A binder for the DUF4189 domain-containing protein from Stenotrophomonas faces a patchwork of aromatic rings, charged side chains and exposed backbone. It has to cover the greasy parts without leaving the polar ones short of partners. The structures and binding changes described here all come from computation, not experiment.

Target sequence: MIKELAVAPRFRGAAGGAGAQASGRWATTWGAIAKDEKPIPGTNLAIGVAESMGTKADAGRIALAQCEQRVGRDCQILLAYHNQCAALSGPDISQLKARGGVLNASRAGSLEKAKEDSMRQCEAEDGGQSCILLYASCSAPHYIED

Starting minibinder, 75 residues: MGTYDEDGKFRGSRPFKGYKIVAIYDPETNIINLLLYDKNDEPILEAAVEASYENLIEILNKGEALLLEKFKKYQ

Predicted structure:
């Protein structure tokens, strides 16, 4: 049972509708981030992403497929998330050869928090100066009609 | 009909019997505000409920039910 917060009524108006039952429901959506675990030295690090999918499995499948389309040799799911935001940080492409392809992903309740957490984690691991944000997005609830 | 905005808030909207239901979840306060707008985009009813990430869907659906119950009494 939910507890409604006390809010003084601030609006007035006429309502002329019949029927007050919901016509559907809000539903969970999923996202995922995949990366290549065996990148070819000196080339781009392949990643794949999915967001706003109806199931975890679909999010994972799409993220893996995208990573493979980008020529990932051994694509694996790095992170799956639902009804929240995720971000991915790592070395600038120009620094990839010198630092390797260590990536840092975070989940959070807001896009900004996810970005901040991901960058902070990257800076702590990689010395900070060459970290960039590679991806950030949210998988928001969707309304599904009955 | 749900998105996250630049502030990181979830914003959902949908039509309902000539009205519009809007739900806004603010992750910094953990409050969902639900509003009912009439056909002239005038807000006529509201509710506010606590939520979190982990129960966002549950609270969205229960909060909408609360708003619709108010609508039944409003008319």
């Amino acid at each position: 049972m939910i507890k409604e917060l006390a809010v003084a009524p601030r609006f007035r108006g006429a309502a002329g509708g019949a029927g007050a039952q919901a016509s559907g429901r809000w539903a969970t959506t999923w996202g995922a981030i995949a990366k290549d675990e065996k990148p070819i030295p000196g080339t781009n690090l392949a990643i794949g992403v999915a967001e706003s999918m109806g199931t975890k499995a679909d999010a994972g499948r799409i993220a893996l497929a995208q990573c493979e389309q980008r020529v990932g040799r051994d694509c694996q799911i790095l992170l799956a998330y639902h009804n929240q935001c995720a971000a991915l940080s790592g070395p600038d492409i120009s620094q990839l050869k010198a630092r390797g392809g260590v990536l840092n992903a975070s989940r959070a309740g807001s896009l900004e928090k996810a970005k901040e957490d991901s960058m902070r984690q990257c800076e702590a691991e990689d010395g900070g100066q060459s970290c960039i944000l590679l991806y950030a997005s949210c998988s928001a609830p969707h309304y599904i009609e009955d | 009909m749900g998105t996250y905005d630049e502030d990181g808030k979830f914003r959902g909207s949908r039509p309902f019997k000539g009205y519009k239901i809007v739900a806004i979840y603010d992750p910094e306060t953990n409050i969902i505000n639900l509003l009912l707008y009439d056909k002239n985009d005038e807000p006529i009813l509201e509710a506010a409920v606590e939520a979190s990430y982990e129960n966002l869907i549950e609270i969205l659906n229960k909060g909408e039910a609360l708003l619709l119950e108010k609508f039944k009494k409003y008319q």

## Design 1: Arg14

Binder Arg14 hydrogen-bonds to target Ser23 and Tyr143 and lies against the tyrosine. What does swapping Arg14 to Val do?

Prediction: Affinity stays about level, and the start remains the running best. Valine rests on target Trp26 and Tyr143, so nonpolar contact may offset the lost hydrogen bonds.

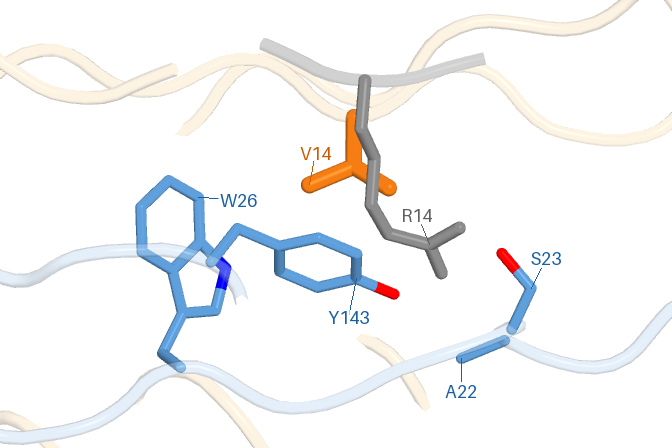
Arg14 to Val near target Ser23, Trp26 and Tyr143, with the old side chain gray, the new one orange and target residues blue. Only one of the repeated predictions is pictured each time, with dashes for its possible hydrogen bonds; the discussion ignores those that don't recur across predictions.

## Design 2: Ala47

Binder Ala47, in a strand, only grazes target Glu4. How does Ala47 to Lys fare?

Prediction: The effect is neutral, and the swap is dropped. Lysine finds no lasting partner, the binder shifts, and binder Lys70 loses its salt bridge to target Glu4.

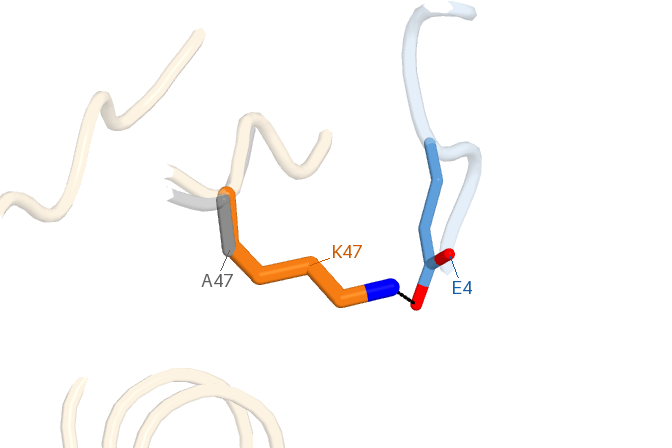
Ala47 to Lys beside target Glu4.

## Design 3: Tyr53

Binder Tyr53, in a loop, leans on target Gly109 and hydrogen-bonds to its backbone. What comes of Tyr53 to Gln?

Prediction: Affinity rises sharply, making this the running best. Glutamine merely brushes target Asn83, Gln84 and Gly109, so the contacts do not explain the gain.

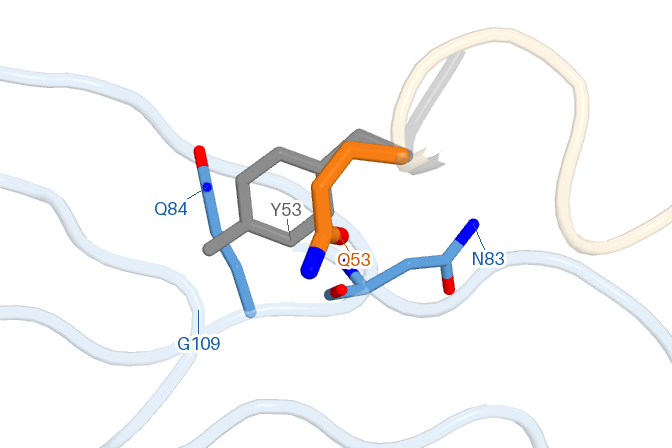
Tyr53 to Gln near target Asn83, Gln84 and Gly109, with the old binder overlaid on the new pose.

## Design 4: Gly63

Gly63 sits in the binder's helix without steady target contact. What happens with Gly63 to Met?

Prediction: This design binds far worse and is discarded. No reliable complex emerges; perhaps a long side chain has no room here.

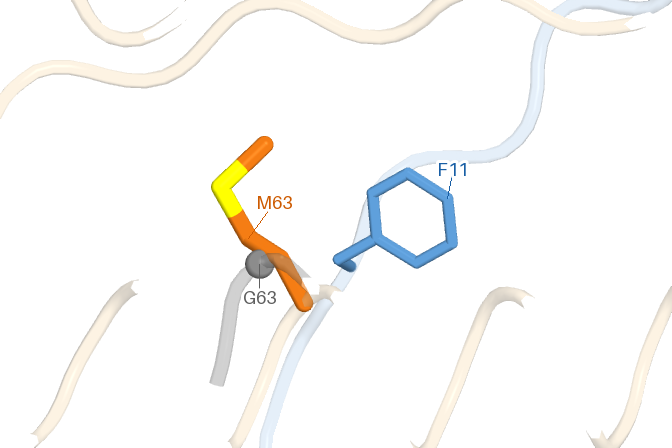
Gly63 to Met near target Phe11.

## Design 5: Asn61

In the same helix, binder Asn61 touches target Arg25 and Trp26 and hydrogen-bonds to the tryptophan's backbone. How about Asn61 to Ser?

Prediction: The effect is strongly negative, so asparagine stays. The binder's placement becomes uncertain. Serine is polar too, but may be too short to make that bond.

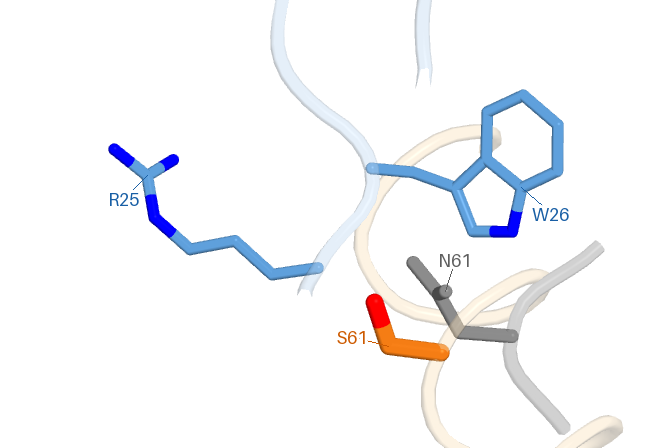
Asn61 to Ser beside target Arg25 and Trp26.

## Design 6: Asn61

What does Asn61 to His do at that same binder contact with target Arg25 and Trp26?

Prediction: It severely impairs binding, again without a trustworthy pose, and is dropped. With both a smaller and a larger polar residue faring badly, the site probably needs the reach and shape of asparagine's amide.

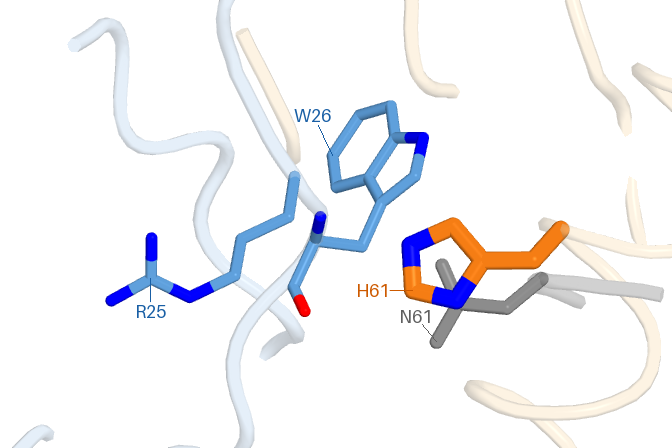
Asn61 to His beside target Arg25 and Trp26.

## Design 7: Tyr4

Tyr4, on the binder's first strand, covers target Cys85, Cys138, Ala140 and Pro141 and hydrogen-bonds to the backbone of target Asn83. What follows from Tyr4 to Ile?

Prediction: Binding improves, and this becomes the running best. Isoleucine nestles against target Gln84, Cys85, Cys138 and Ala140. Binder Glu6 now touches target Leu111, pairs backbones with target Glu112 and forms a salt bridge with target Lys115. The compact side chain may let the neighboring loop settle closer.

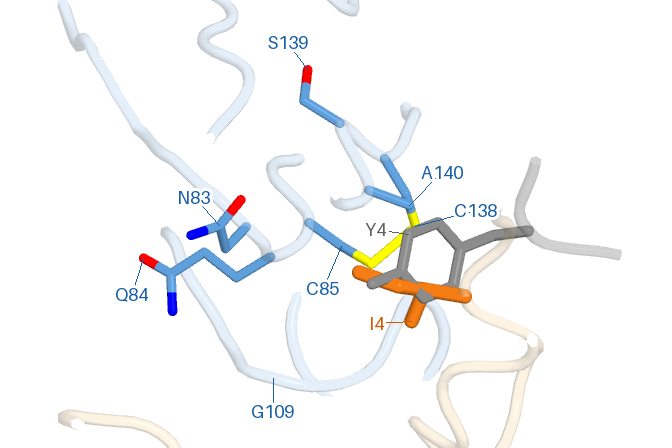
Tyr4 to Ile among target Asn83, Gln84, Cys85, Cys138 and Ala140.

## Design 8: Gln75

Gln75 ends the binder chain and has no regular target partner. What is the effect of Gln75 to Ser?

Prediction: Affinity hardly moves, and the running best stands. Serine is equally unengaged, though binder Lys70 picks up contact with target Phe11.

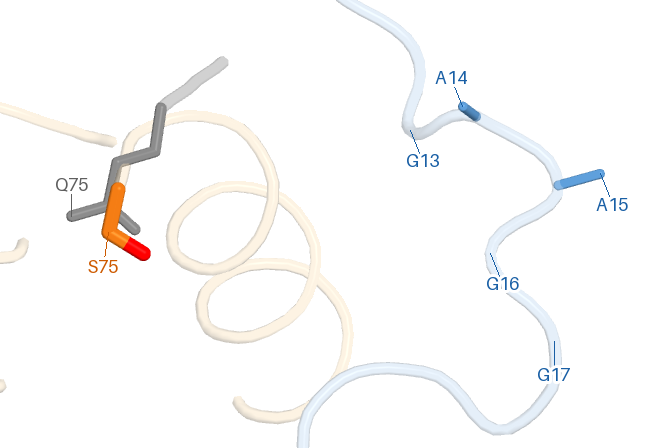
Gln75 to Ser near target Gly13 through Gly17.

## Design 9: Arg14

Binder Arg14 still hydrogen-bonds to target Ser23 and Tyr143. How does Arg14 to Pro perform?

Prediction: It binds worse and is set aside. Proline touches target Trp26 and Tyr143 as valine did, but the binder shifts, and its Glu6 trades the salt bridge with target Lys115 for a position near like-charged target Glu112. Since valine was tolerated, proline's constrained backbone is a likelier cause than the missing arginine.

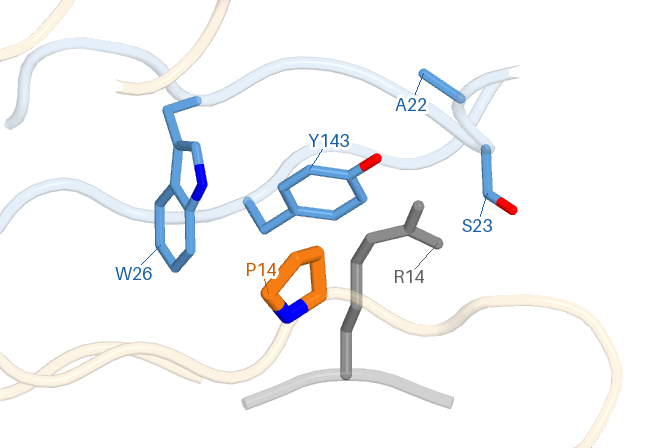
Arg14 to Pro near target Ser23, Trp26 and Tyr143.

## Design 10: Gly2, Asn30 and Glu54

Binder Gly2 skims target Ala140, Pro141 and His142, while binder Asn30 and Glu54 make no steady contact. What do Gly2 to Ser, Asn30 to Lys and Glu54 to Asp do together?

Prediction: The effect is positive, and all three join the running best. Binder Ser2 hydrogen-bonds to the backbone of target Pro141, and binder Asp5 gains a backbone bond with target Leu111. The other two new residues stay unengaged. The added bonds may help, but no single swap can be credited.

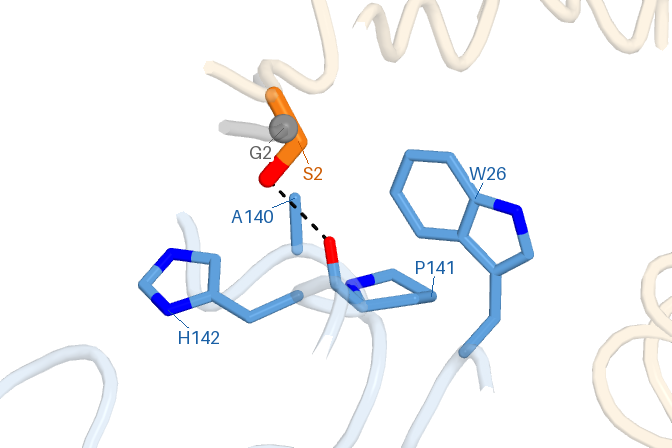
Gly2 to Ser beside target Ala140, Pro141 and His142.

## Design 11: Ser2, Val49 and Lys70

Binder Ser2 bonds to target Pro141, binder Val49 touches target Ile2, and binder Lys70 forms a salt bridge with target Glu4. What results from Ser2 to Lys, Val49 to Ile and Lys70 to Glu?

Prediction: Affinity falls steeply, no dependable pose appears, and none is kept. Reversing the charge opposite target Glu4 could turn attraction into repulsion, and the serine's hydroxyl is gone too, but the causes cannot be separated.

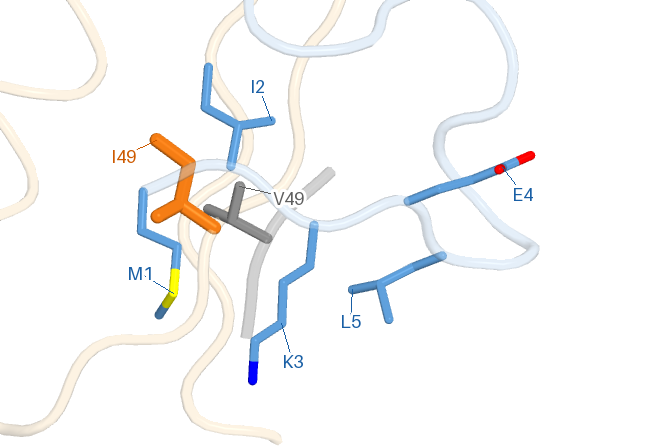
Val49 to Ile near target Met1 through Leu5.

## Design 12: Leu66

Leu66, in the binder's helix, rests against target Glu4. Where does Leu66 to Trp lead?

Prediction: Binding is impaired, so leucine stays. Tryptophan reaches target Ala6 and Phe11, but the pose moves and two backbone bonds vanish: binder Ala48 with target Leu5, and binder Asp5 with target Leu111. The bulky ring seems to cost more than it adds.

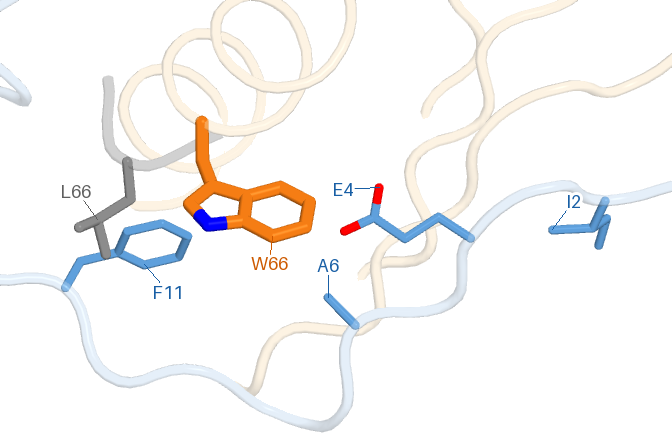
Leu66 to Trp near target Glu4, Ala6 and Phe11.

## Design 13: Ile4

Binder Ile4 sits against target Gln84, Cys85, Cys138 and Ala140. What about its isomer, with Ile4 to Leu?

Prediction: Affinity falls, and isoleucine is retained. Leucine touches the same residues. Elsewhere, binder Glu64 gains a hydrogen bond to target Tyr143, while binder Ala48 loses its backbone bond to target Leu5. The branch position may matter, though the local contacts do not show why.

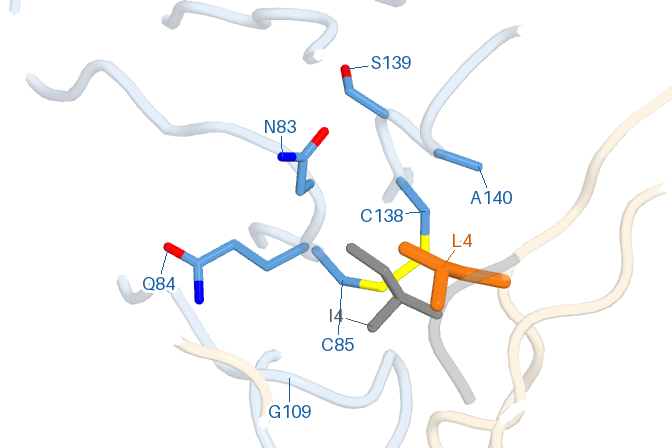
Ile4 to Leu among target Gln84, Cys85, Cys138 and Ala140.

## Design 14: Gly8

Gly8, on the binder's second strand, lightly touches target Gly109 and Ser110. How does Gly8 to His turn out?

Prediction: It binds much worse and is dropped. Histidine meets target Ser110 and Glu112, but binder Asp5 and Glu6 lose their backbone bonds to target Leu111 and Glu112. The ring may prop this segment away, or the backbone may need glycine's flexibility.

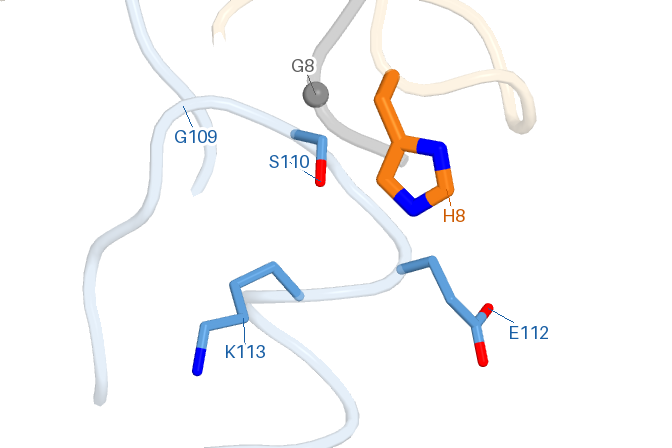
Gly8 to His near target Gly109, Ser110 and Glu112.

## Design 15: Ile4

Binder Ile4 covers the patch around target Cys85 and Cys138. What does Ile4 to Thr bring?

Prediction: The effect is heavily negative, leaving the running best unchanged. Threonine holds no steady contact, the binder moves, and the backbone bonds of its Asp5 and Glu6 are lost. Threonine branches like isoleucine but is probably too small and polar for this patch.

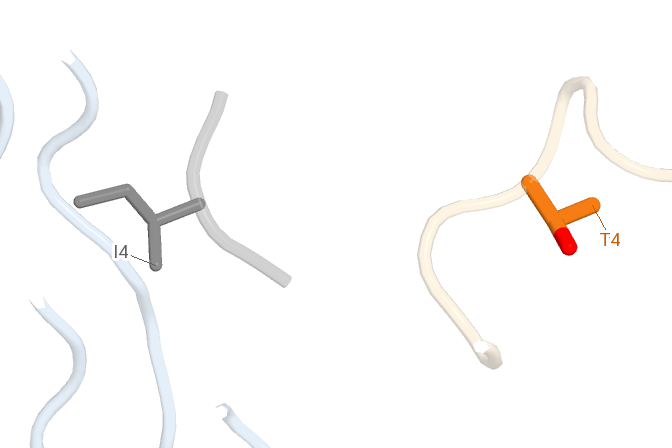
Ile4 to Thr, with the old binder overlaid on the new pose.

## Design 16: Arg14, Ala23 and Pro43

Binder Arg14 bonds to target Ser23 and Tyr143, binder Ala23 has no steady partner, and binder Pro43 grazes target Arg10. How do Arg14 to Val, Ala23 to Pro and Pro43 to Val combine?

Prediction: Together they impair binding and are discarded. Binder Val14 and Pro23 both touch target Trp26, while binder Val43 still only grazes target Arg10. Losses include binder Glu64's hydrogen bond to target Trp26 and binder Glu6's salt bridge. Val14 alone was neutral in the starting design, so proline in a strand is a suspect, though an unproven one.

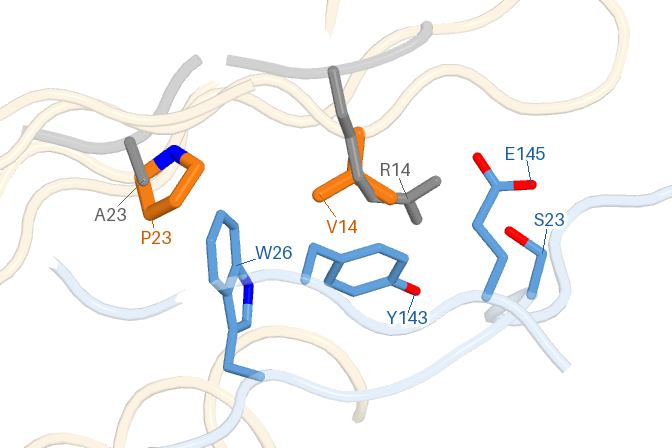
Arg14 to Val and Ala23 to Pro near target Ser23, Trp26 and Tyr143.

## Design 17: Ile4

Binder Ile4 contacts target Gln84, Cys85, Cys138 and Ala140. What happens with Ile4 to Phe?

Prediction: Affinity falls, and isoleucine stays. The ring spreads further, to target Asn83, Ser139 and Pro141, yet binder Asp5 loses its backbone bond to target Leu111. As with tyrosine, aromatic bulk may keep the adjoining backbone from seating fully.

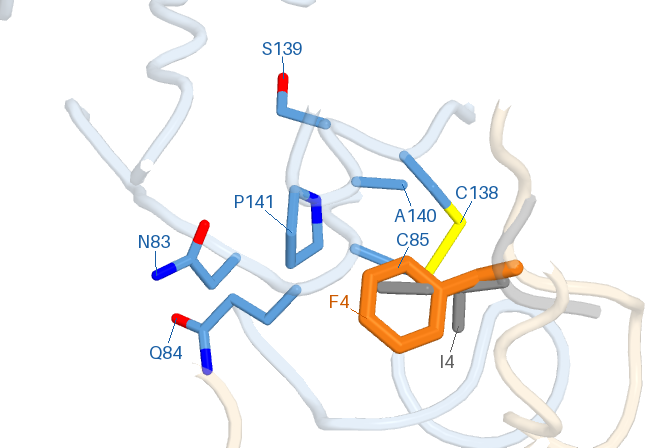
Ile4 to Phe among target Asn83, Cys85 and Cys138 through Pro141.

## Design 18: Arg14, Leu66 and Phe71

Binder Arg14 engages target Ser23 and Tyr143, binder Leu66 touches target Glu4, and binder Phe71 has no steady contact here. What comes of Arg14 to Ala, Leu66 to Phe and Phe71 to Trp?

Prediction: The combination binds worse and is not kept. Binder Ala14 touches target Trp26 and Tyr143, binder Phe66 meets target Ala8, and binder Trp71 stays unengaged. The pose shifts, breaking binder Ala48's bond to target Leu5 and binder Glu64's to target Trp26. This echoes tryptophan at position 66, but any of the swaps could contribute.

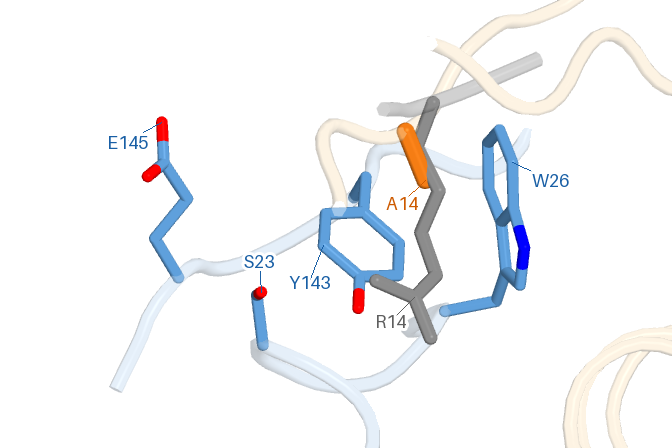
Arg14 to Ala near target Ser23, Trp26 and Tyr143.

## What this target wants

The overall best is design 10, predicted to bind far better than the start, with a confidently modelled interface. It carries Gly2 to Ser, Tyr4 to Ile, Asn30 to Lys, Tyr53 to Gln and Glu54 to Asp.

Final sequence: MSTIDEDGKFRGSRPFKGYKIVAIYDPETKIINLLLYDKNDEPILEAAVEASQDNLIEILNKGEALLLEKFKKYQ

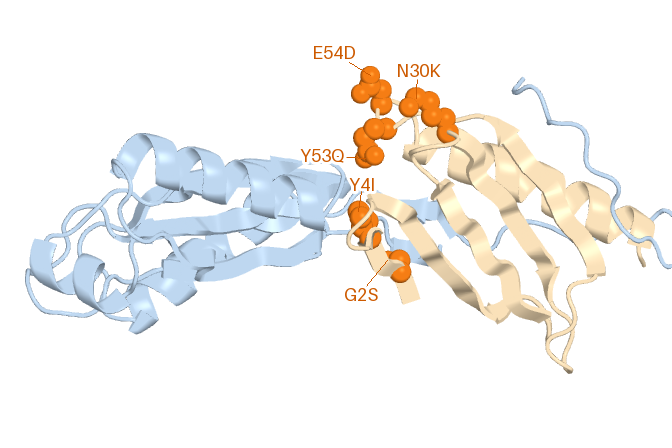
The final complex, target pale blue and binder pale orange, with side chains that differ from the start as orange spheres.

Around target Cys85 and Cys138, the predictions favor a compact, branched hydrophobe at binder position 4, with isoleucine ahead of leucine, aromatics and especially threonine. That accompanies backbone bonds from binder Ser2's hydroxyl to target Pro141, and from binder Asp5 and Glu6 to target Leu111 and Glu112, plus a salt bridge to target Lys115. At binder position 53 they favor glutamine over tyrosine; in the final model it bonds to the backbone of target Asn83.

Target Trp26 is met by the binder's nonpolar Phe10, Ile57 and Leu60 and its hydrogen-bonding Asn61 and Glu64. Of these, only the asparagine was varied, and neither replacement was tolerated. At the target's N-terminus, the favored design keeps binder Ala48 paired with target Leu5 and a positive binder Lys70 opposite target Glu4.

The predictions argue against bulk at binder Gly8 and Gly63, large rings at position 66 and proline at position 14. New side-chain contacts repeatedly fail to raise predicted affinity when backbone hydrogen bonds are lost along the way.